# Interface mutations in a minibinder against a Verrucomicrobiota response regulator

The target is a two-component system response regulator from Verrucomicrobiota. Its site is largely helical and mixes hydrophobic, polar and acidic side chains.

Target sequence: MTNARILIVEDEAITVSALKRELASLGYEVAATASTTDEALNAVELHKPDLVLMDITLAGNLNGIVGAVAIRGNYHVPVVFLTAHADDQTMEHAVAAGAFGYVLKPFSGAGLKAAIETALHKHQTEIEIRRASDPASRNCEPRDQRHGTQA

Starting 69-residue binder: SEAAETAEVAYKLKELMELVRENKIDRKTLKALMKVLENKRREYPDNPIIQYYVQIAKDKVKKKLRELQ

Predicted starting complex, target first:
């Protein structure tokens, strides 16, 4: 059952209201909202959301992308961008920031759900891969040669 | 491969620094970014290419922080 807790980072009140309605109808919880990247960093730390929906452009520049790098690097929370544009340069920046996906504005409920679920799944897969290669599993080394080895 | 991973990290750092140079980034976000850069440095302790790009990135972020006073 998807009750993931979502942080909305968006400086346009109409967009925030639309996102709240769509996310609630999809069964997600809106853990908090933020209108700047510094508010988003505070909200991630305080509310520990499962995913951040972040406008790529806040206050008329691409600081949302820098905020996403800061959030991912310090808190390891997947970030899905909201964008009015899918031009090549913006997409190159989003890829470089390690985005888990993006949603074009205006958004549909189906598009929003698909992006969120894809990002959550990708993030979970990354966690499982990271765990499998973590040195903390060093006392799990095979004990001997009798565990069904083939030549 | 290690070479491909190095190139990807360097590319991401270069793109990030262009964004920092060309956009208005608040003080808290820049400080959080410094922590990301330091963690990246520690993640690749024996990679001189990554160390080089991380240092350039840290210097640019520090310059931006001074500009915000």
């Amino acid at each position: 059952m998807t009750n993931a807790r979502i942080l909305i980072v968006e400086d346009e009140a109409i967009t925030v209201s639309a996102l709240k309605r769509e996310l609630a109808s999809l069964g997600y919880e809106v853990a908090a909202t933020a209108s700047t990247t510094d508010e988003a960093l505070n909200a991630v730390e305080l509310h520990k959301p499962d995913l951040v929906l972040m406008d790529i452009t806040l206050a008329g520049n691409l600081n949302g992308i820098v905020g996403a790098v800061a959030i991912r690097g310090n808190y390891h929370v997947p970030v899905v961008f909201l964008t009015a544009h899918a031009d090549d340069q913006t997409m190159e920046h989003a890829v470089a920031a390690g985005a888990f996906g993006y949603v074009l504005k205006p958004f549909s409920g189906a598009g929003l759900k698909a992006a969120i679920e894809t990002a959550l799944h990708k993030h979970q897969t990354e966690i499982e891969i990271r765990r499998a290669s973590d040195p903390a599993s060093r006392n799990c080394e095979p004990r001997d040669q009798r565990h069904g080895t083939q030549a | 491969s290690e070479a491909a991973e190095t190139a990807e990290v360097a590319y991401k750092l270069k793109e990030l620094m262009e964004l920092v140079r060309e956009n208005k980034i608040d003080r808290k976000t820049l400080k959080a970014l410094m922590k990301v850069l330091e963690n990246k440095r520690r993640e690749y302790p024996d990679n001189p290419i990554i160390q080089y790009y991380v240092q350039i990135a840290k210097d640019k972020v520090k310059k931006k922080l001074r500009e915000l006073q």

All structures and binding changes come from computational prediction, not laboratory measurement. Each round mutates the current lead, initially the starting binder.

## Round 1: p.Glu15His and p.Ala32Tyr

Binder Glu15, in helix 1, hydrogen-bonds to target His93; binder Ala32, in helix 2, contacts target Leu41 and Asn74. With both mutations, predicted binding is far weaker. No reliable pose emerges; tyrosine may crowd the site, but neither change is isolated.

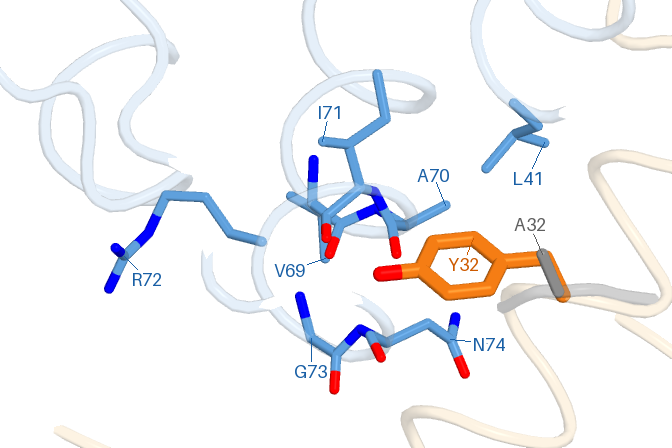
p.Ala32Tyr overlaid on the earlier pose (old side chain gray, new orange), near target Leu41, Ala70 and Asn74 (blue). These views use one predicted model apiece and draw its polar contacts as dashes; the text goes by what most predictions agree on, which may be fewer bonds.

## Round 2: p.Ile25Val and p.Asp26Ile

In the binder's loop, Ile25 touches target Asn63 and Val66, while Asp26 hydrogen-bonds to target Thr37 and Asp38. The variant is predicted to greatly underperform the current lead. Its placement is uncertain, perhaps because isoleucine's side chain cannot hydrogen-bond.

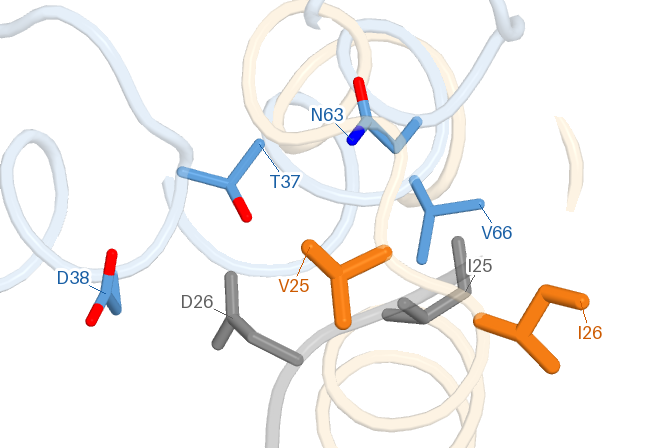
p.Ile25Val and p.Asp26Ile overlaid on the earlier pose, near target Thr37, Asp38 and Val66.

## Round 3: p.Asp26Glu

Binder Asp26 makes its hydrogen bonds close to the negative charge of target Asp38. Predicted binding improves greatly after p.Asp26Glu, which is carried forward. Binder Glu26 bonds to target Thr36 and Thr37 and the backbone of Thr37 and Asp38; binder Lys28 and Thr29 gain bonds to target Asp38. Charge is unchanged, so longer reach probably explains the gain.

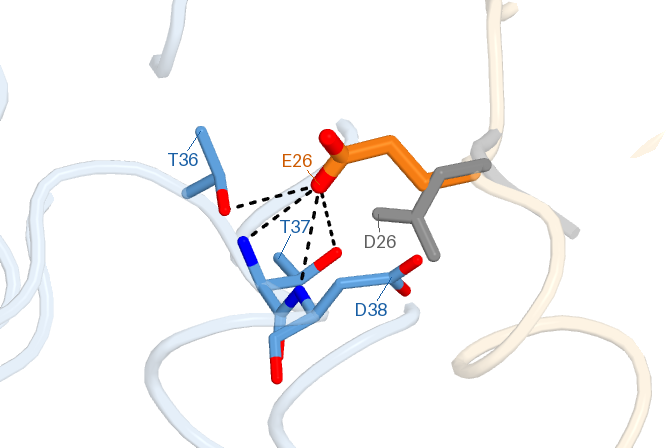
p.Asp26Glu beside target Thr36, Thr37 and Asp38.

## Round 4: p.Leu19Tyr and p.Ile25Trp

Consider aromatic replacements for binder Leu19, which rests against target Leu62, Ile65 and His93, and binder Ile25, beside target Val66. They severely hurt predicted binding. No dependable pose remains, suggesting that one or both rings are too bulky.

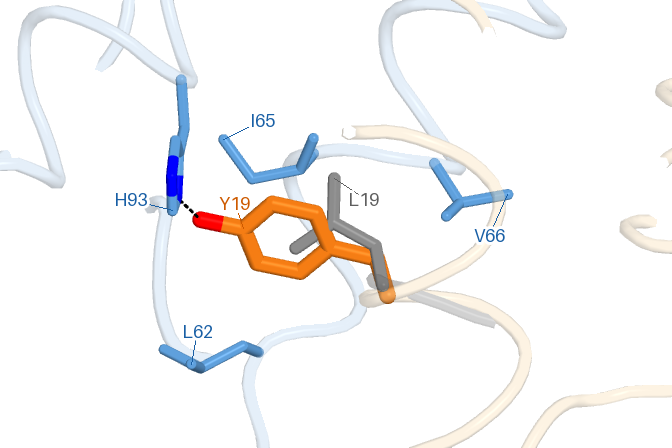
p.Leu19Tyr among target Leu62, Ile65 and His93.

## Round 5: p.Leu33Lys

Binder Leu33, in helix 2, lies against target Val69. Lysine here is expected to leave binding far weaker. The complex is poorly defined, plausibly because burying a charge against a hydrophobic surface is costly.

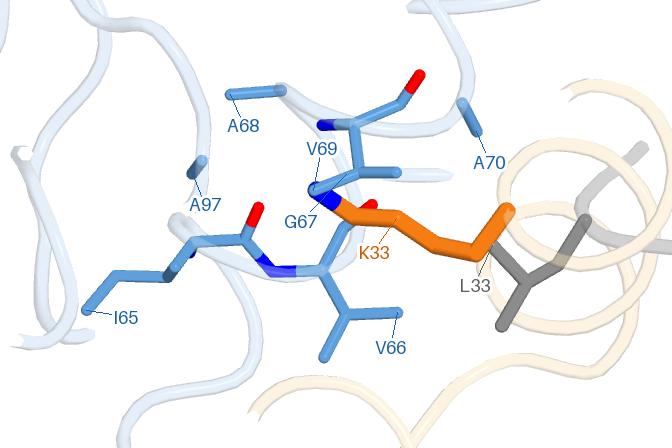
p.Leu33Lys overlaid on the earlier pose, near target Val66, Val69 and Ala70.

## Round 6: p.Asn23Tyr

Binder loop residue Asn23 touches target Asn61 and Leu62, hydrogen-bonding to the latter's backbone. With p.Asn23Tyr, the modelled binder holds less tightly. Tyrosine keeps both neighbors but loses the bond, and binder Lys24 loses its backbone bond to target Asn63. These bonds probably seat the loop.

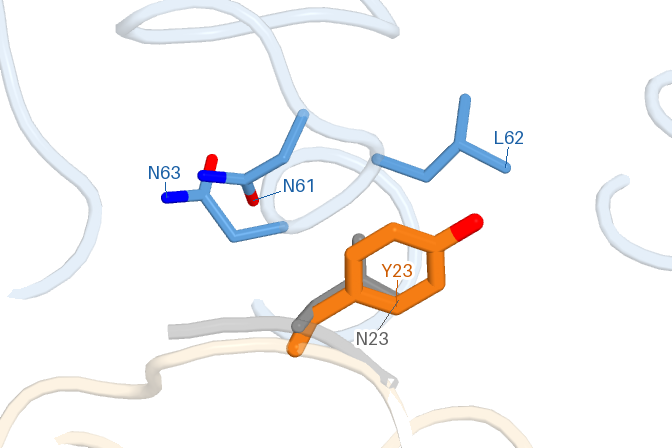
p.Asn23Tyr beside target Asn61, Leu62 and Asn63.

## Round 7: p.Thr29Tyr

Binder Thr29, in helix 2, hydrogen-bonds to target Thr37 and Asp38 and touches Val66. The tyrosine variant falls far behind the current lead in predicted binding. It cannot be placed reliably; the ring probably overfills a space suited to a small polar residue.

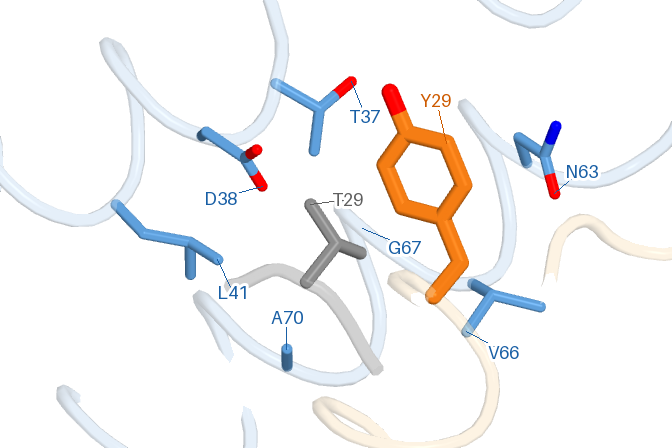
p.Thr29Tyr near target Thr37, Asp38 and Val66.

## Round 8: p.Ile25Pro and p.Ala32Val

Binder Ile25 contacts target Asn63 and Val66; binder Ala32 meets target Leu41 and Asn74. Computed binding improves after these mutations, and both are kept. Proline retains target Val66, valine nestles among target Leu41, Ala70 and Asn74, and binder Lys28 gains a salt bridge to target Glu45. Fuller packing, a stiffer loop or both may contribute.

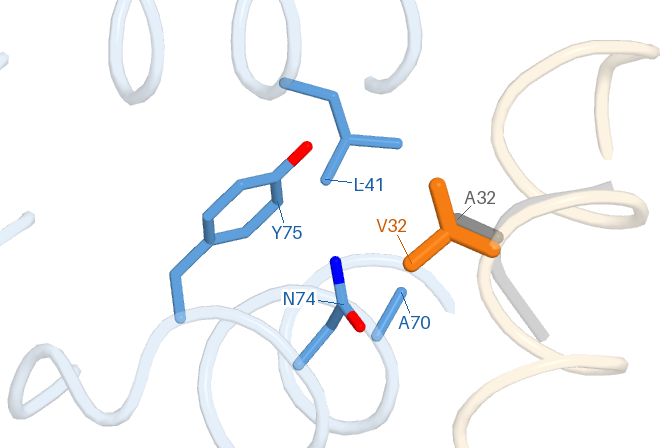
p.Ala32Val among target Leu41, Ala70 and Asn74.

## Round 9: p.Asn23Tyr and p.Lys24Gln

This pair alters binder Asn23 and Lys24, which hydrogen-bond to target Leu62 and Asn63, respectively. It sharply reduces predicted binding. Tyrosine only grazes target Asn63 and His93, and glutamine scarcely reaches Asn63, suggesting that this part of the loop disengages.

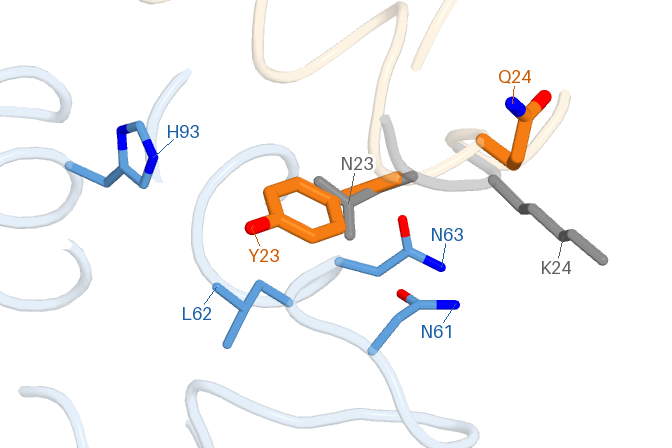
p.Asn23Tyr and p.Lys24Gln near target Leu62, Asn63 and His93.

## Round 10: p.Leu16Met and p.Asn23Tyr

Binder Leu16, in helix 1, touches target Val69; binder Asn23 bonds to target Leu62. The mutations are expected to leave binding much weaker. Methionine keeps its contact, while tyrosine lies against target Leu62, Ile65 and Val66 and bonds to His93. Binder Glu15 and Lys24 lose hydrogen bonds, so the added packing may come at the expense of polar anchoring.

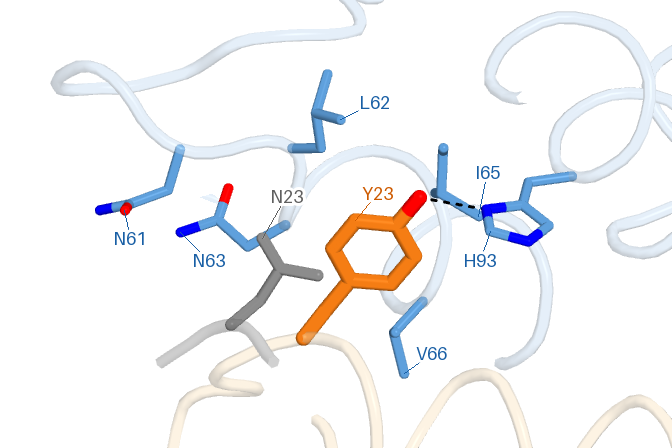
p.Asn23Tyr among target Leu62, Ile65, Val66 and His93.

## Round 11: p.Lys24Asn and p.Val32Gly

Binder Lys24 bonds through its backbone to target Asn63; binder Val32 contacts target Leu41, Ala70 and Asn74. With both mutations, predicted binding is far weaker. Asparagine preserves the backbone bond, but glycine offers only a backbone bond to target Asn74, and the salt bridge to target Glu45 disappears. Lost packing and a more flexible helix are plausible causes.

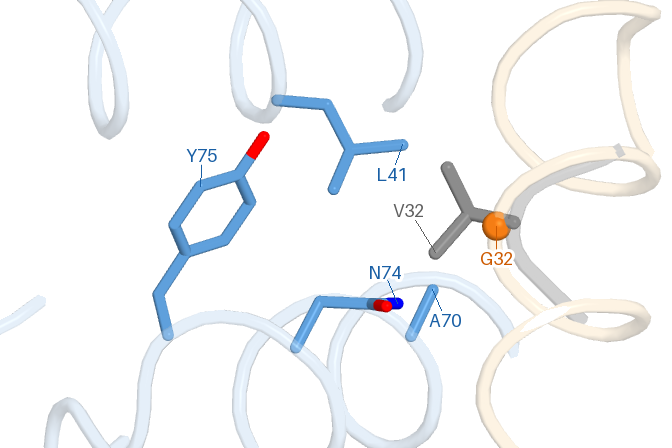
p.Val32Gly near target Leu41, Ala70 and Asn74.

## Round 12: p.Thr29His and p.Val32Tyr

Binder Thr29 bonds to target Thr37 and Asp38, and binder Val32 sits against target Leu41. The variant is predicted to trail the current lead by a wide margin. No convincing pose forms, consistent with limited room for rings along this face of helix 2.

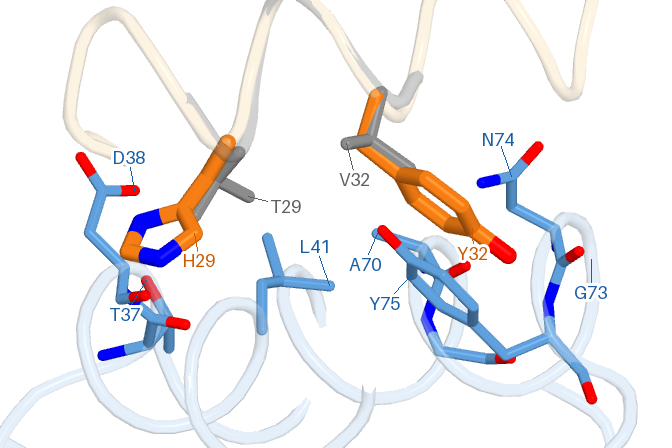
p.Thr29His and p.Val32Tyr overlaid on the earlier pose, near target Thr37, Asp38, Leu41 and Asn74.

## Round 13: p.Lys24Glu and p.Ile56Val

Binder Lys24 bonds to target Asn63, whereas binder Ile56, in helix 3, has no persistent target contact. Predicted binding remains comparable, and neither mutation is kept. Glutamate preserves the bond and valine stays off the interface. Charge reversal is probably tolerated because the bond uses the binder's backbone.

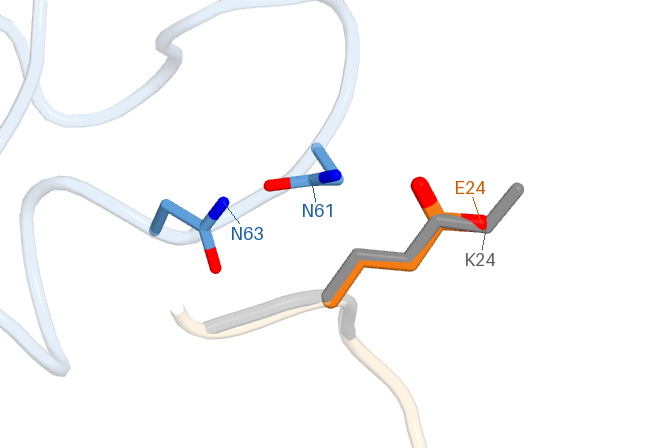
p.Lys24Glu beside target Asn61 and Asn63.

## Round 14: p.Glu15Val and p.Lys60Glu

Consider mutating binder Glu15, which contacts target His93 and Ala96, and binder Lys60, off the interface in helix 3. The pair helps predicted binding and is carried forward. Valine packs against both target residues without the former hydrogen bond, binder Tyr11 gains a bond to target Glu92, and binder Glu60 makes no lasting contact. Nonpolar packing may suit this patch, although the two effects are not separated.

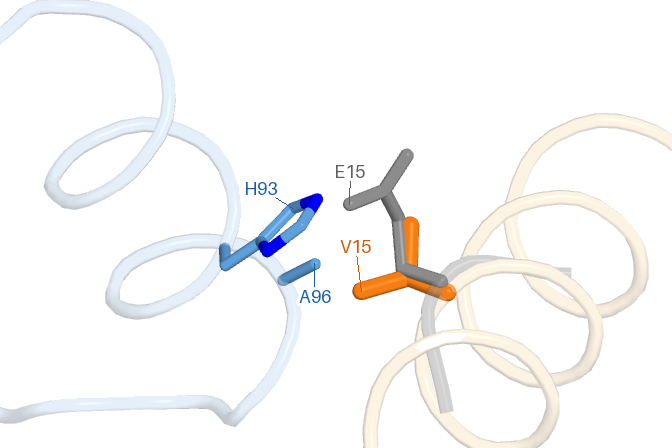
p.Glu15Val beside target His93 and Ala96.

## Round 15: p.Lys28Leu and p.Val32Gln

Binder Lys28 bonds to target Asn42 and pairs with Glu45; binder Val32 touches target Leu41, Ala70 and Asn74. The mutations are expected to leave binding about as tight, and the current lead stands. Leucine loses both polar links but still touches target Asp38 and Leu41. Glutamine hydrogen-bonds to target Asn74, possibly compensating.

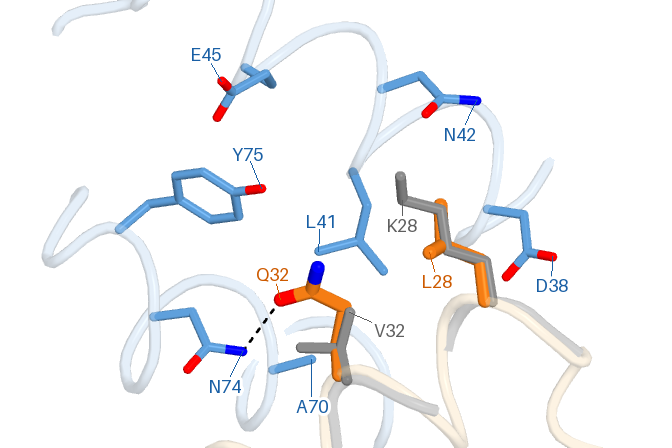
p.Lys28Leu and p.Val32Gln near target Leu41, Asn42, Glu45 and Asn74.

## Round 16: p.Leu19Val

Binder Leu19, in helix 1, spans target Leu62, Ile65 and His93. With p.Leu19Val, modelled binding is about as tight, and the mutation is not kept. Valine reaches only target Ile65, but new packing of binder Val20 against target Val66 may offset the losses.

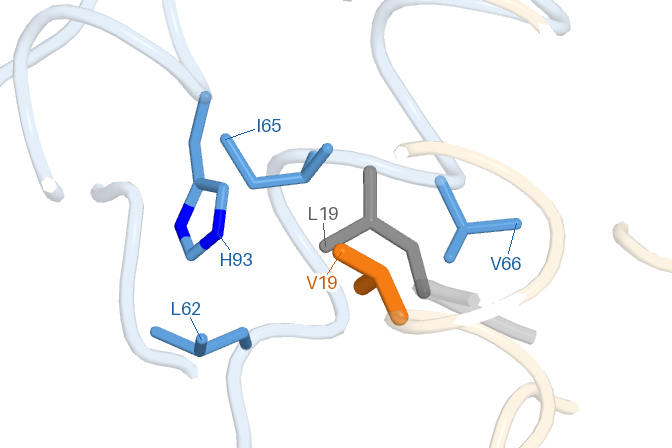
p.Leu19Val near target Leu62, Ile65, Val66 and His93.

## Round 17: p.Leu33Lys

Binder Leu33 now touches both target Val69 and Ala70. The lysine variant greatly underperforms the current lead in predicted binding. It again lacks a reliable pose, supporting the inference that this patch disfavors charge.

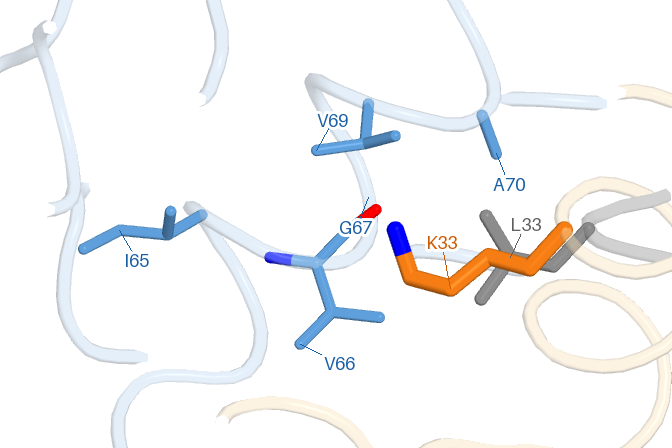
p.Leu33Lys overlaid on the earlier pose, near target Val69 and Ala70.

## Round 18: p.Glu26Ala and p.Val32Ile

Binder Glu26 bonds to target Thr36, Thr37 and Asp38; binder Val32 meets target Leu41, Ala70 and Asn74. Computed binding deteriorates sharply after these mutations. Isoleucine keeps valine's contacts and adds target Tyr75, while alanine hardly reaches the target. The lost hydrogen bonds are the likelier cause.

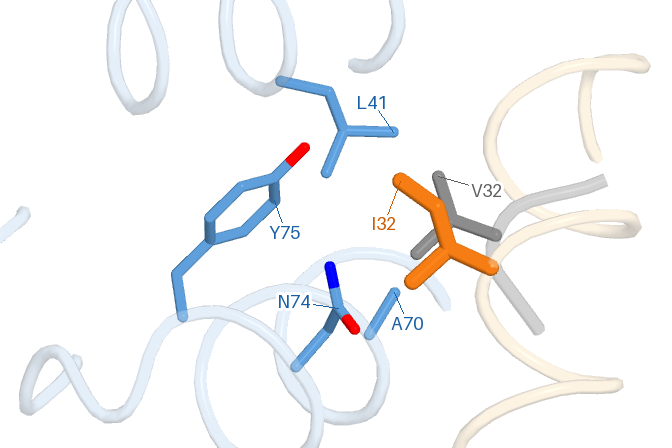
p.Val32Ile among target Leu41, Ala70, Asn74 and Tyr75.

## What the predictions favor

The best design comes from round 14 and carries p.Glu15Val, p.Ile25Pro, p.Asp26Glu, p.Ala32Val and p.Lys60Glu. Its interface is confidently modelled, and its predicted binding far exceeds that of the start.

Best sequence: SEAAETAEVAYKLKVLMELVRENKPERKTLKVLMKVLENKRREYPDNPIIQYYVQIAKDEVKKKLRELQ

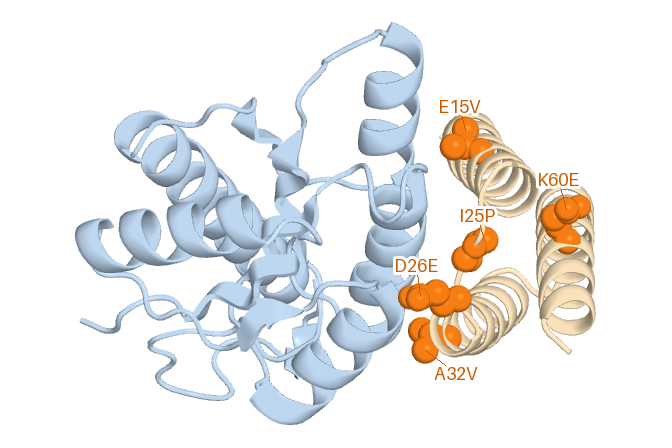
The whole complex, with the target pale blue, the binder pale orange and side chains that differ from the start as orange spheres.

The predictions most clearly favor glutamate at binder position 26, long enough to hydrogen-bond across target Thr36 to Asp38. Small polar residues complete the anchoring: binder Thr29 at target Thr37 and Asp38, and binder Asn23 at the backbone of target Leu62.

Elsewhere they favor aliphatic side chains. Binder Val15, Leu16, Leu19, Pro25, Val32 and Leu33 cover a surface that includes target Leu41, Leu62, Ile65, Val66, Val69, Ala70 and Ala96. There is some latitude in the binder: valine at 19, glutamate at 24, and leucine at 28 paired with glutamine at 32 are all tolerated.

The predictions disfavor tyrosine at binder position 23 or 29 and lysine at 33. Paired mutations argue, less directly, against aromatic rings at 19, 25 or 32, glycine at 32, and nonpolar residues at 26.